The starting design was a 69-residue minibinder, two helices joined by a short loop, set against a largely helical face of a DUF4932 domain-containing protein from Clostridium oryzae. All structures and outcomes described here were computed, and remain plausible predictions that no measurement has checked.

Target sequence: MFNIMTLFKICDNEEENEFCRGALSTNVTIHEFVHPLINPLTEKFSELVNKYQKAYEWLKLYKQPDFQSGYGDWAECVNEHVVRAIAIYLARKLGEKEYAAKHLEYDMKIRYMYLPALLDKFQYYEKHRDIYKTIDDFYPELVKVFAEKV

Starting design: SKRKRKRIKRLIKKIKKIFKEIKKTLAQLLAGDGDDTDKLIKKLAKLLKELRKEIRRLIIVIIELRREN

Structure prediction before any mutation:
Amino acid sequence: MFNIMTLFKICDNEEENEFCRGALSTNVTIHEFVHPLINPLTEKFSELVNKYQKAYEWLKLYKQPDFQSGYGDWAECVNEHVVRAIAIYLARKLGEKEYAAKHLEYDMKIRYMYLPALLDKFQYYEKHRDIYKTIDDFYPELVKVFAEKV
Amino acid sequence: SKRKRKRIKRLIKKIKKIFKEIKKTLAQLLAGDGDDTDKLIKKLAKLLKELRKEIRRLIIVIIELRREN
């Protein structure tokens, strides 16, 4: 559930920090409201998602000493990847290019290594809506990125 | 003060309405037609701008209330 008190903590210094303003309006808001749209798809297509579970083991072997992830299992890892990719993609569409670039850079540092492939898939989705009417129709294509070597 | 607490409640109610519109707009973007994409992005941008404005107003009133107590 969206927490207004969390927004207060993040934006205490919004007037002093353009990045905090971008994080409030674009990343935090979009991220939280996209989860309810994506998480059910990961469950709906769980058999397909589980075919790519080897990506999770690869991500855990990545040698960043200060690695902290927001996920405790493969399904959560998939959800976080897809949701963060949507947030970054939409930030680009909103004209927040500097914020989107820094968001992507940070997320890659904390093990979201499939984000570039996912962003390419969303660009493909946008161009092929005649085939893929909804995100439900496209979700199986998104999951295929986890077969890629990153 | 009671006046500022009433204003806080009004601002929270307004912010919740903006959140509902953002959620609806995001659902439309993910499910939507290509014909509506530019309009939906513009609507989302306006909603996010309104959200920032109302949250800033809320923060100011909360700070003022804490200074009174």
């Amino acid at each position: 559930m969206f927490n207004i008190m969390t927004l207060f903590k993040i934006c205490d210094n919004e007037e002093e920090n353009e990045f905090c303003r971008g994080a409030l309006s674009t990343n935090v808001t979009i991220h939280e409201f996209v989860h309810p749209l994506i998480n059910p798809l990961t469950e709906k297509f769980s058999e397909l998602v589980n075919k790519y579970q080897k990506a999770y083991e690869w991500l855990k072997l990545y040698k960043q000493p200060d690695f902290q992830s927001g996920y405790g299992d493969w399904a959560e890892c998939v959800n976080e990847h897809v949701v963060r990719a949507i947030a970054i993609y939409l930030a680009r569409k909103l004209g927040e290019k500097e914020y989107a670039a820094k968001h992507l850079e940070y997320d890659m540092k904390i093990r979201y290594m499939y984000l570039p492939a996912l962003l390419d898939k969303f660009q493909y989705y946008e161009k092929h809506r005649d085939i893929y009417k909804t995100i439900d129709d496209f979700y199986p294509e998104l999951v295929k990125v986890f077969a890629e070597k990153v | 003060s009671k006046r500022k607490r009433k204003r806080i409640k009004r601002l929270i109610k307004k912010i919740k309405k903006i959140f509902k519109e953002i959620k609806k707009t995001l659902a439309q973007l993910l499910a939507g037609d290509g014909d509506d994409t530019d309009k939906l992005i513009k609507k989302l941008a306006k909603l996010l701008k309104e959200l920032r404005k109302e949250i800033r107003r809320l923060i100011i009133v909360i700070i003022e209330l804490r200074r009174e107590n």

On the binder's first helix, F19, I22 and K23 gathered around target F33, while A27 and L30 met target L37. Near the turn, the binder's backbone formed hydrogen bonds with target Y125, R129 and I135. The second helix ran back across the site, placing I41 and L44 on target K93 and L94, L48 and L51 on target T29, and I59 and I62 on target C11 and F8. This design was the initial baseline.

The first variant carried L26F, in the first helix. Put simply, the edit was predicted to make the binder stick to the target far less tightly. L26 had lightly brushed target I30, F33, V34, L37 and L90, whereas the variant could not be placed reliably. The patch was hydrophobic, but a rigid aromatic ring was probably too bulky for it.

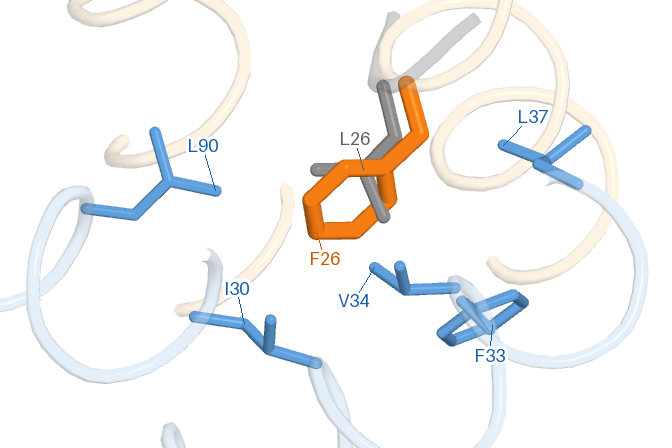
L26F beside target I30, F33, V34, L37 and L90, with the old side chain gray, the new one orange and target residues blue. Dashes in these pictures mark polar contacts in a single prediction; the discussion ignores those that don't recur across predictions.

L51F, in the second helix, likely disfavored complex formation. The leucine had rested on target T29, and the phenylalanine reached V28 as well. The wider contact did not explain the setback, though the ring may have fitted less comfortably.

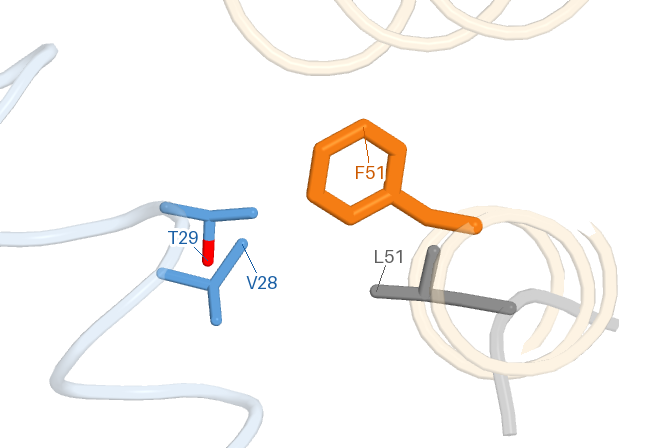
L51F with target V28 and T29.

According to the prediction, L30R, near the end of the first helix, made the binder much worse at holding the target. L30 had nestled against target L37, I86 and I135, with its backbone hydrogen-bonded to Y125 and I135. With arginine, no dependable arrangement emerged, plausibly because a charge was costly to bury among those nonpolar side chains.

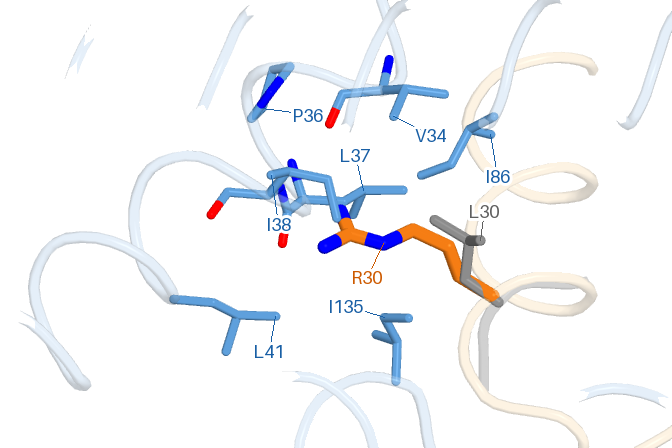
L30R overlaid on the baseline pose, near target L37, I86 and I135.

Our calculations indicated that I8L was roughly neutral toward complex formation with the target. Neither side chain made lasting contact from this early part of the first helix, so the swap had little to act on. It was not kept.

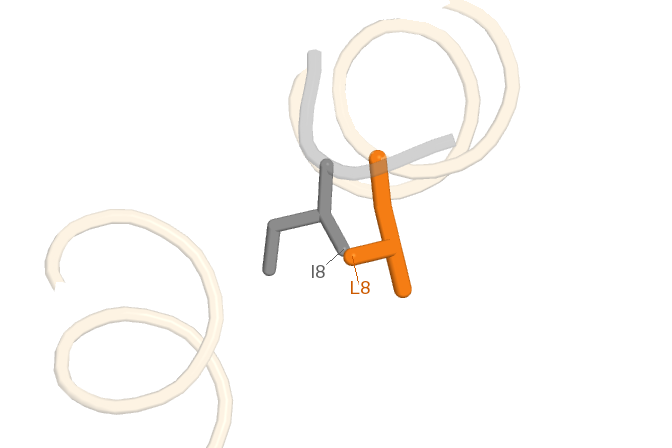
I8L, with no target residue close enough to be drawn.

With I41M, in the second helix, the binder was expected to stick to the target about as before. The isoleucine had touched target K93, and the longer, flexible methionine added L90 and L94. Binder L30 meanwhile lost its packing against target I135, which may have offset the gain. I41 stayed.

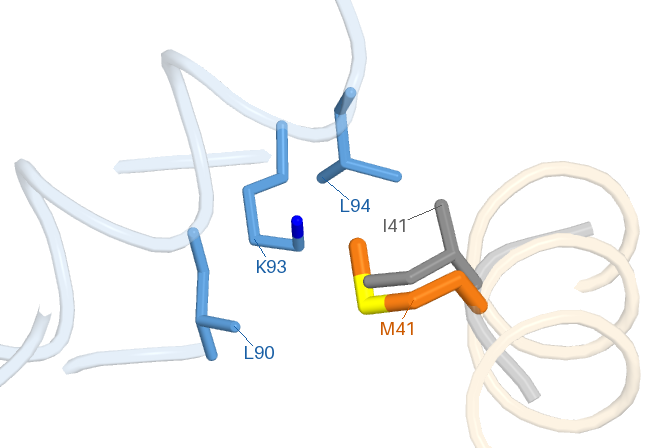
I41M beside target L90, K93 and L94.

L58M, farther along that helix, likely left complex formation about unchanged. Methionine turned a glancing contact with target I4 into steadier packing, but without an evident benefit, and the baseline kept its leucine.

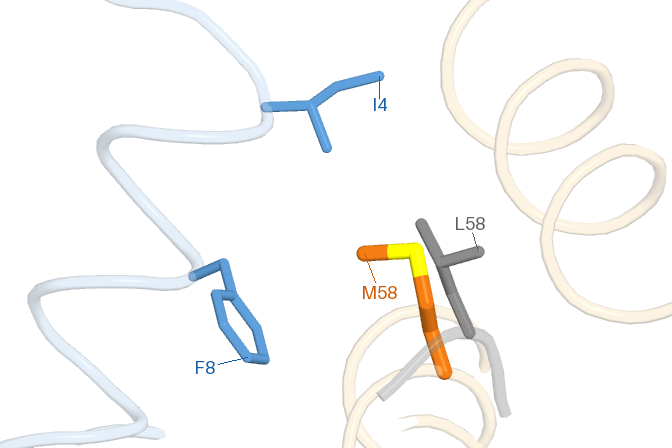
L58M with target I4 and F8.

As modelled, R56K made the binder no better or worse at holding the target. This second-helix position kept its positive charge, and neither residue engaged the target consistently. Binder L51 lost contact with target T29 at no apparent cost. The edit was set aside.

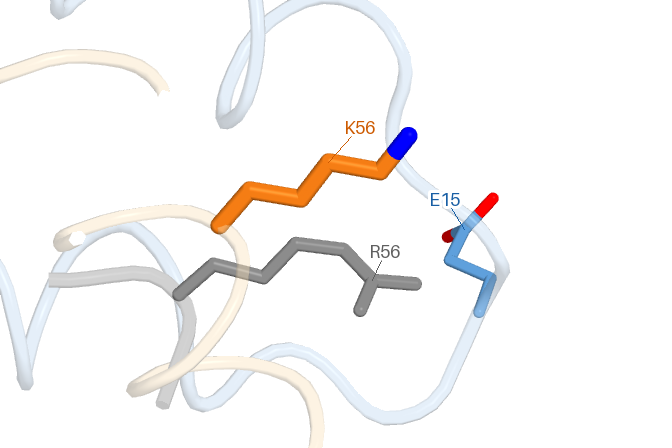
R56K near target E15.

The calculations indicated that R52K, one helical turn away, disfavored complex formation. The arginine had only skimmed target R21 and S25. The lysine formed a hydrogen bond to target T26, while binder L51 came off target T29. Since R56K had tolerated that same loss, the contacts gave no clear reason for the decline.

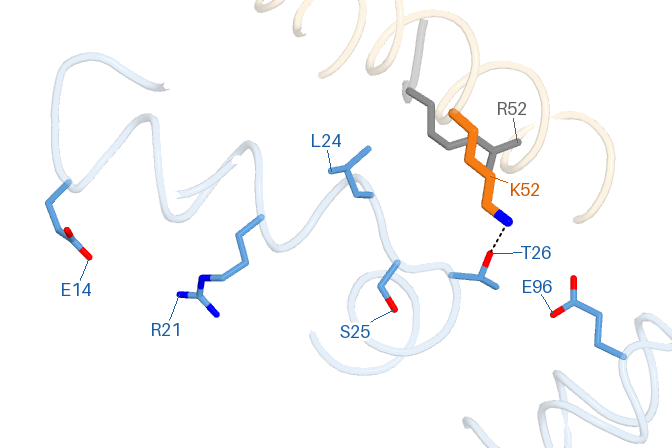
R52K among target residues including R21, S25 and T26.

I63K, toward the end of the second helix, was predicted to make the binder stick to the target more tightly. The isoleucine had had no regular partner, whereas the lysine formed a salt bridge with target D12. Binder I55 also gained packing against target L7 and C11, suggesting that the charge pair helped seat this end of the helix. The I63K design became the baseline.

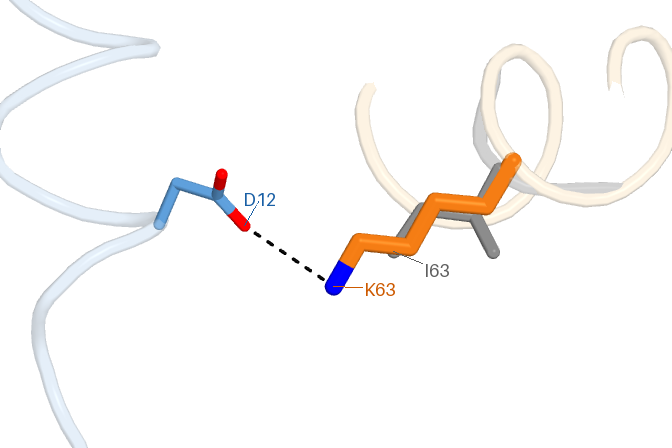
I63K and target D12.

On that baseline, L26K likely disfavored complex formation to a large degree. L26 had been seated against target I30, F33 and V34, and with lysine there was no trustworthy placement of the binder. Unlike position 63, this site probably shielded the lysine from water without giving it a well-placed partner.

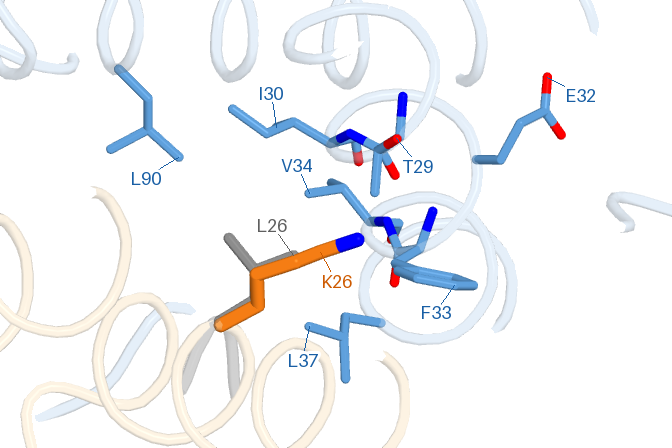
L26K overlaid on the baseline pose, near target I30, F33 and V34.

According to the prediction, F19T, in the first helix, made the binder worse at holding the target. The phenylalanine had spanned target I4, L7 and F33. Threonine kept F33 and touched F2 but gave up I4 and L7. A small polar side chain apparently could not replace the ring's broad hydrophobic surface.

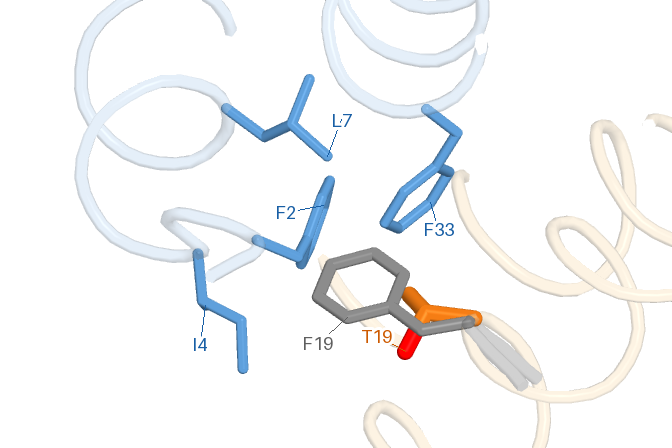
F19T with target F2, I4, L7 and F33.

Our calculations indicated that K23R, a turn farther on, was about neutral toward complex formation. Both residues lay against target F33, presumably because either long side chain could cover the ring. Binder I59 gained a contact with target D12 without a clear advantage, and K23 was retained.

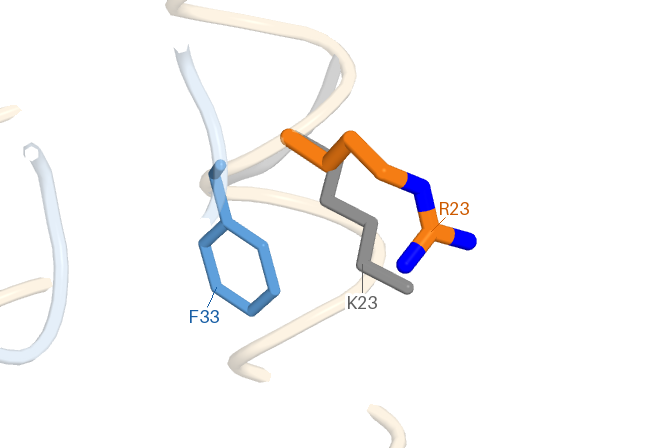
K23R beside target F33.

L30R was tried again, now alongside K63, and was predicted to make the binder stick far less tightly. The leucine had still been lodged against target L37, I86 and I135, and the variant again lacked a reliable bound position. The distant salt bridge evidently could not compensate for disturbing this hydrophobic cluster.

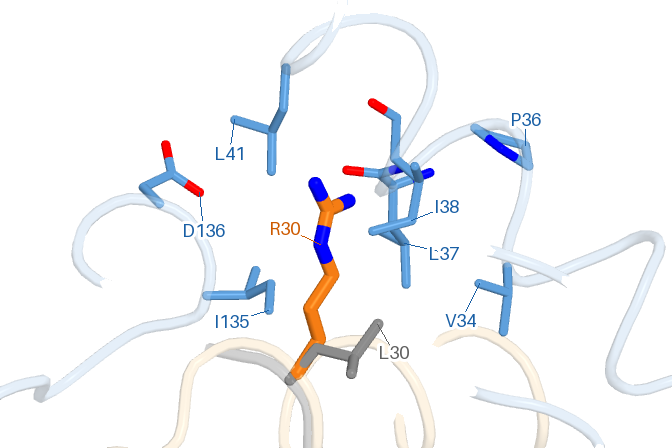
L30R overlaid on the I63K baseline pose, near target V34, L37 and I135.

L48E, in the middle of the second helix, likely disfavored complex formation strongly. The leucine had covered target T26 and T29, while the glutamate left the binder's placement uncertain. A partly buried carboxylate would be costly, and repulsion from nearby target E96 may have added to the penalty.

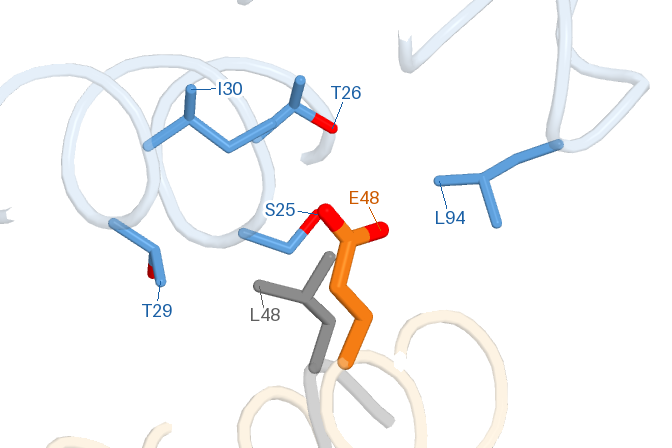
L48E with target S25, T26, T29, I30 and L94.

In the prediction, L26V made the binder much worse at holding the target. Where leucine had pressed against target I30, F33 and V34, valine only grazed V34 and L37. Binder R52 also lost its contact with target G22 and its hydrogen bond to T26. Taken with L26F and L26K, this suggested that the position needed leucine's reach and shape as well as its hydrophobicity.

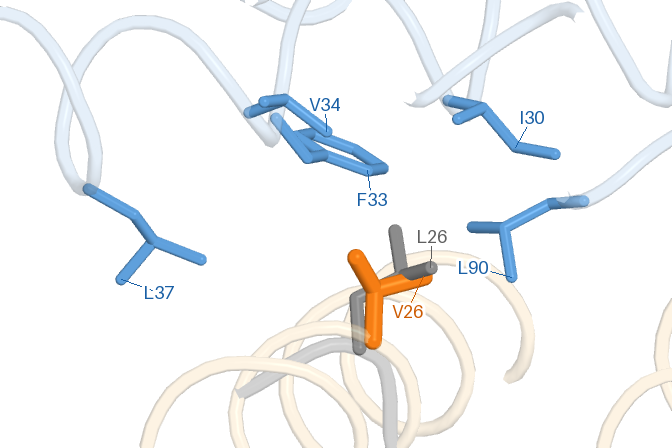
L26V beside target I30, F33, V34, L37 and L90.

The calculations indicated that L48R disfavored complex formation, though less severely than L48E. Arginine gave up the leucine's contact with target T26, but packed against T29 and L94, hydrogen-bonded to T29 and formed a salt bridge with E96. On the other helix, binder I15, F19 and L26 lost contact with target I4, L7 and V34, respectively. Accommodating the long, charged side chain seemed to cost more in hydrophobic packing than its polar bonds returned.

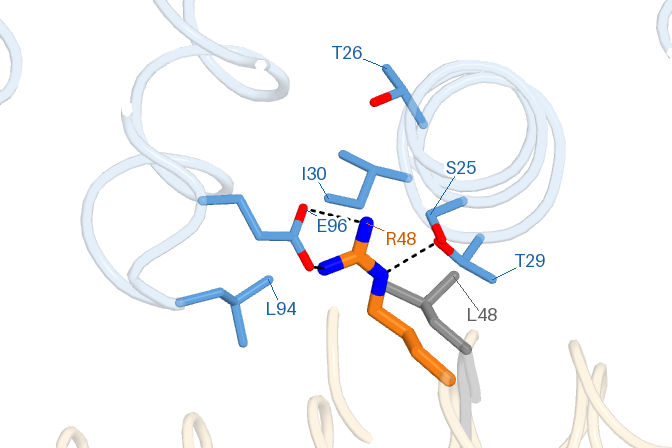
L48R among target residues including T26, T29, L94 and E96.

Put simply, A31Q, at the end of the first helix, was predicted to make the binder stick more tightly. Alanine had made faint contact with target R129, K133 and T134, and glutamine sat just as lightly against L37 and T134. Elsewhere, binder D33 gained a backbone hydrogen bond to target R129 and binder L48 reached target I30, while binder L30 lost its hydrogen bond to target Y125 and its packing against I135. The benefit may therefore have come from a resettling around the loop. A31Q joined I63K in the baseline.

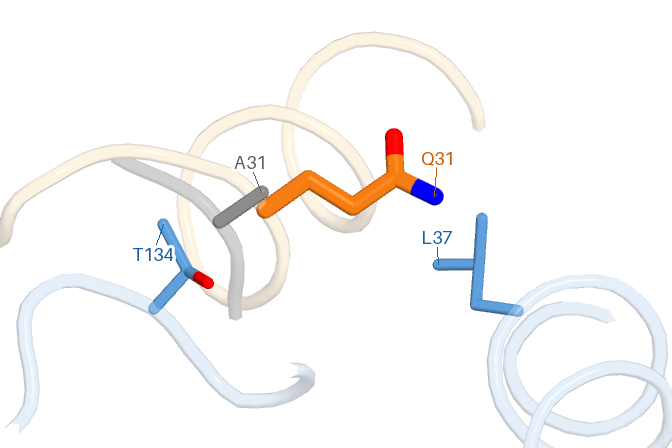
A31Q with target L37 and T134.

L58Q, in the second helix, likely left complex formation essentially unaffected. The leucine had hardly reached target I4, and the glutamine lay against F8 instead. Binder I55 also gained target F8, while binder L51 lost target L7. As with L58M, the position appeared tolerant, and the edit was not carried forward.

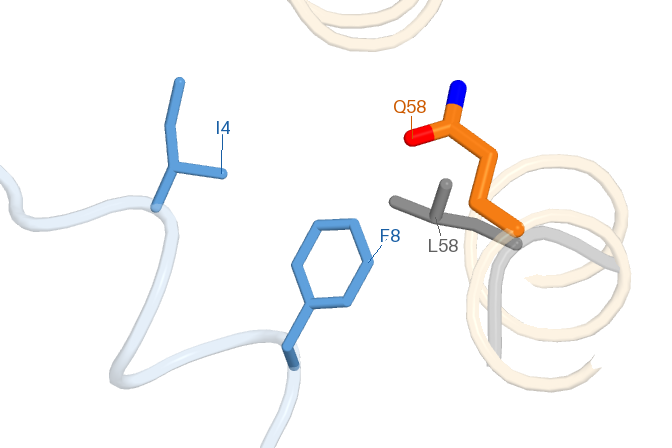
L58Q beside target I4 and F8.

The best design overall was A31Q+I63K, which was predicted to bind far better than the starting design and had a confidently modelled interface.

Final design: SKRKRKRIKRLIKKIKKIFKEIKKTLAQLLQGDGDDTDKLIKKLAKLLKELRKEIRRLIIVIKELRREN

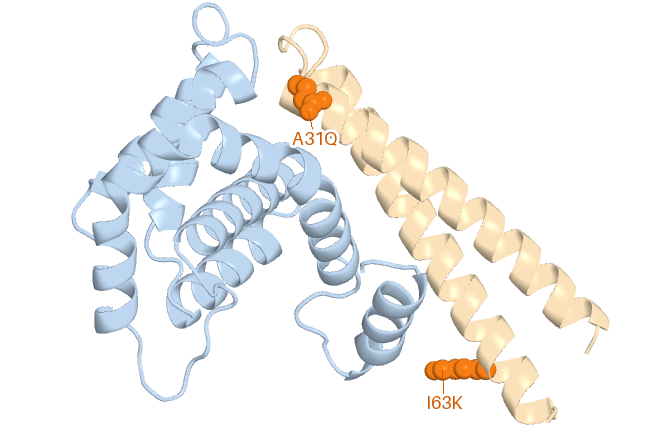
The whole final complex, with the target pale blue, the binder pale orange and the side chains changed by A31Q+I63K as orange spheres.

For this target, the predictions favored a closely fitted hydrophobic center. That meant leucine at binder position 26 against target I30, F33 and V34, leucine at 30 against target V34, L37 and I86, and leucine at 48 against target T26, T29 and I30, with phenylalanine at 19 spanning target F2, I4, L7 and F33. Toward the edges, they favored lysine at binder position 63 to pair with target D12, glutamine at 31 beside a loop whose backbone bonded to target R129, and arginine over lysine at 52. Binder positions 8, 23, 41, 56 and 58 accepted the substitutions tried without improving.

The predictions argued against the charged residues tried at binder positions 26, 30 and 48, against aromatic bulk at 26 or 51, and against shorter side chains at 19 or 26. Added contacts alone were a poor guide: a new salt bridge accompanied a predicted gain at the rim, where packing also grew, and a predicted loss in the center, where packing was disturbed.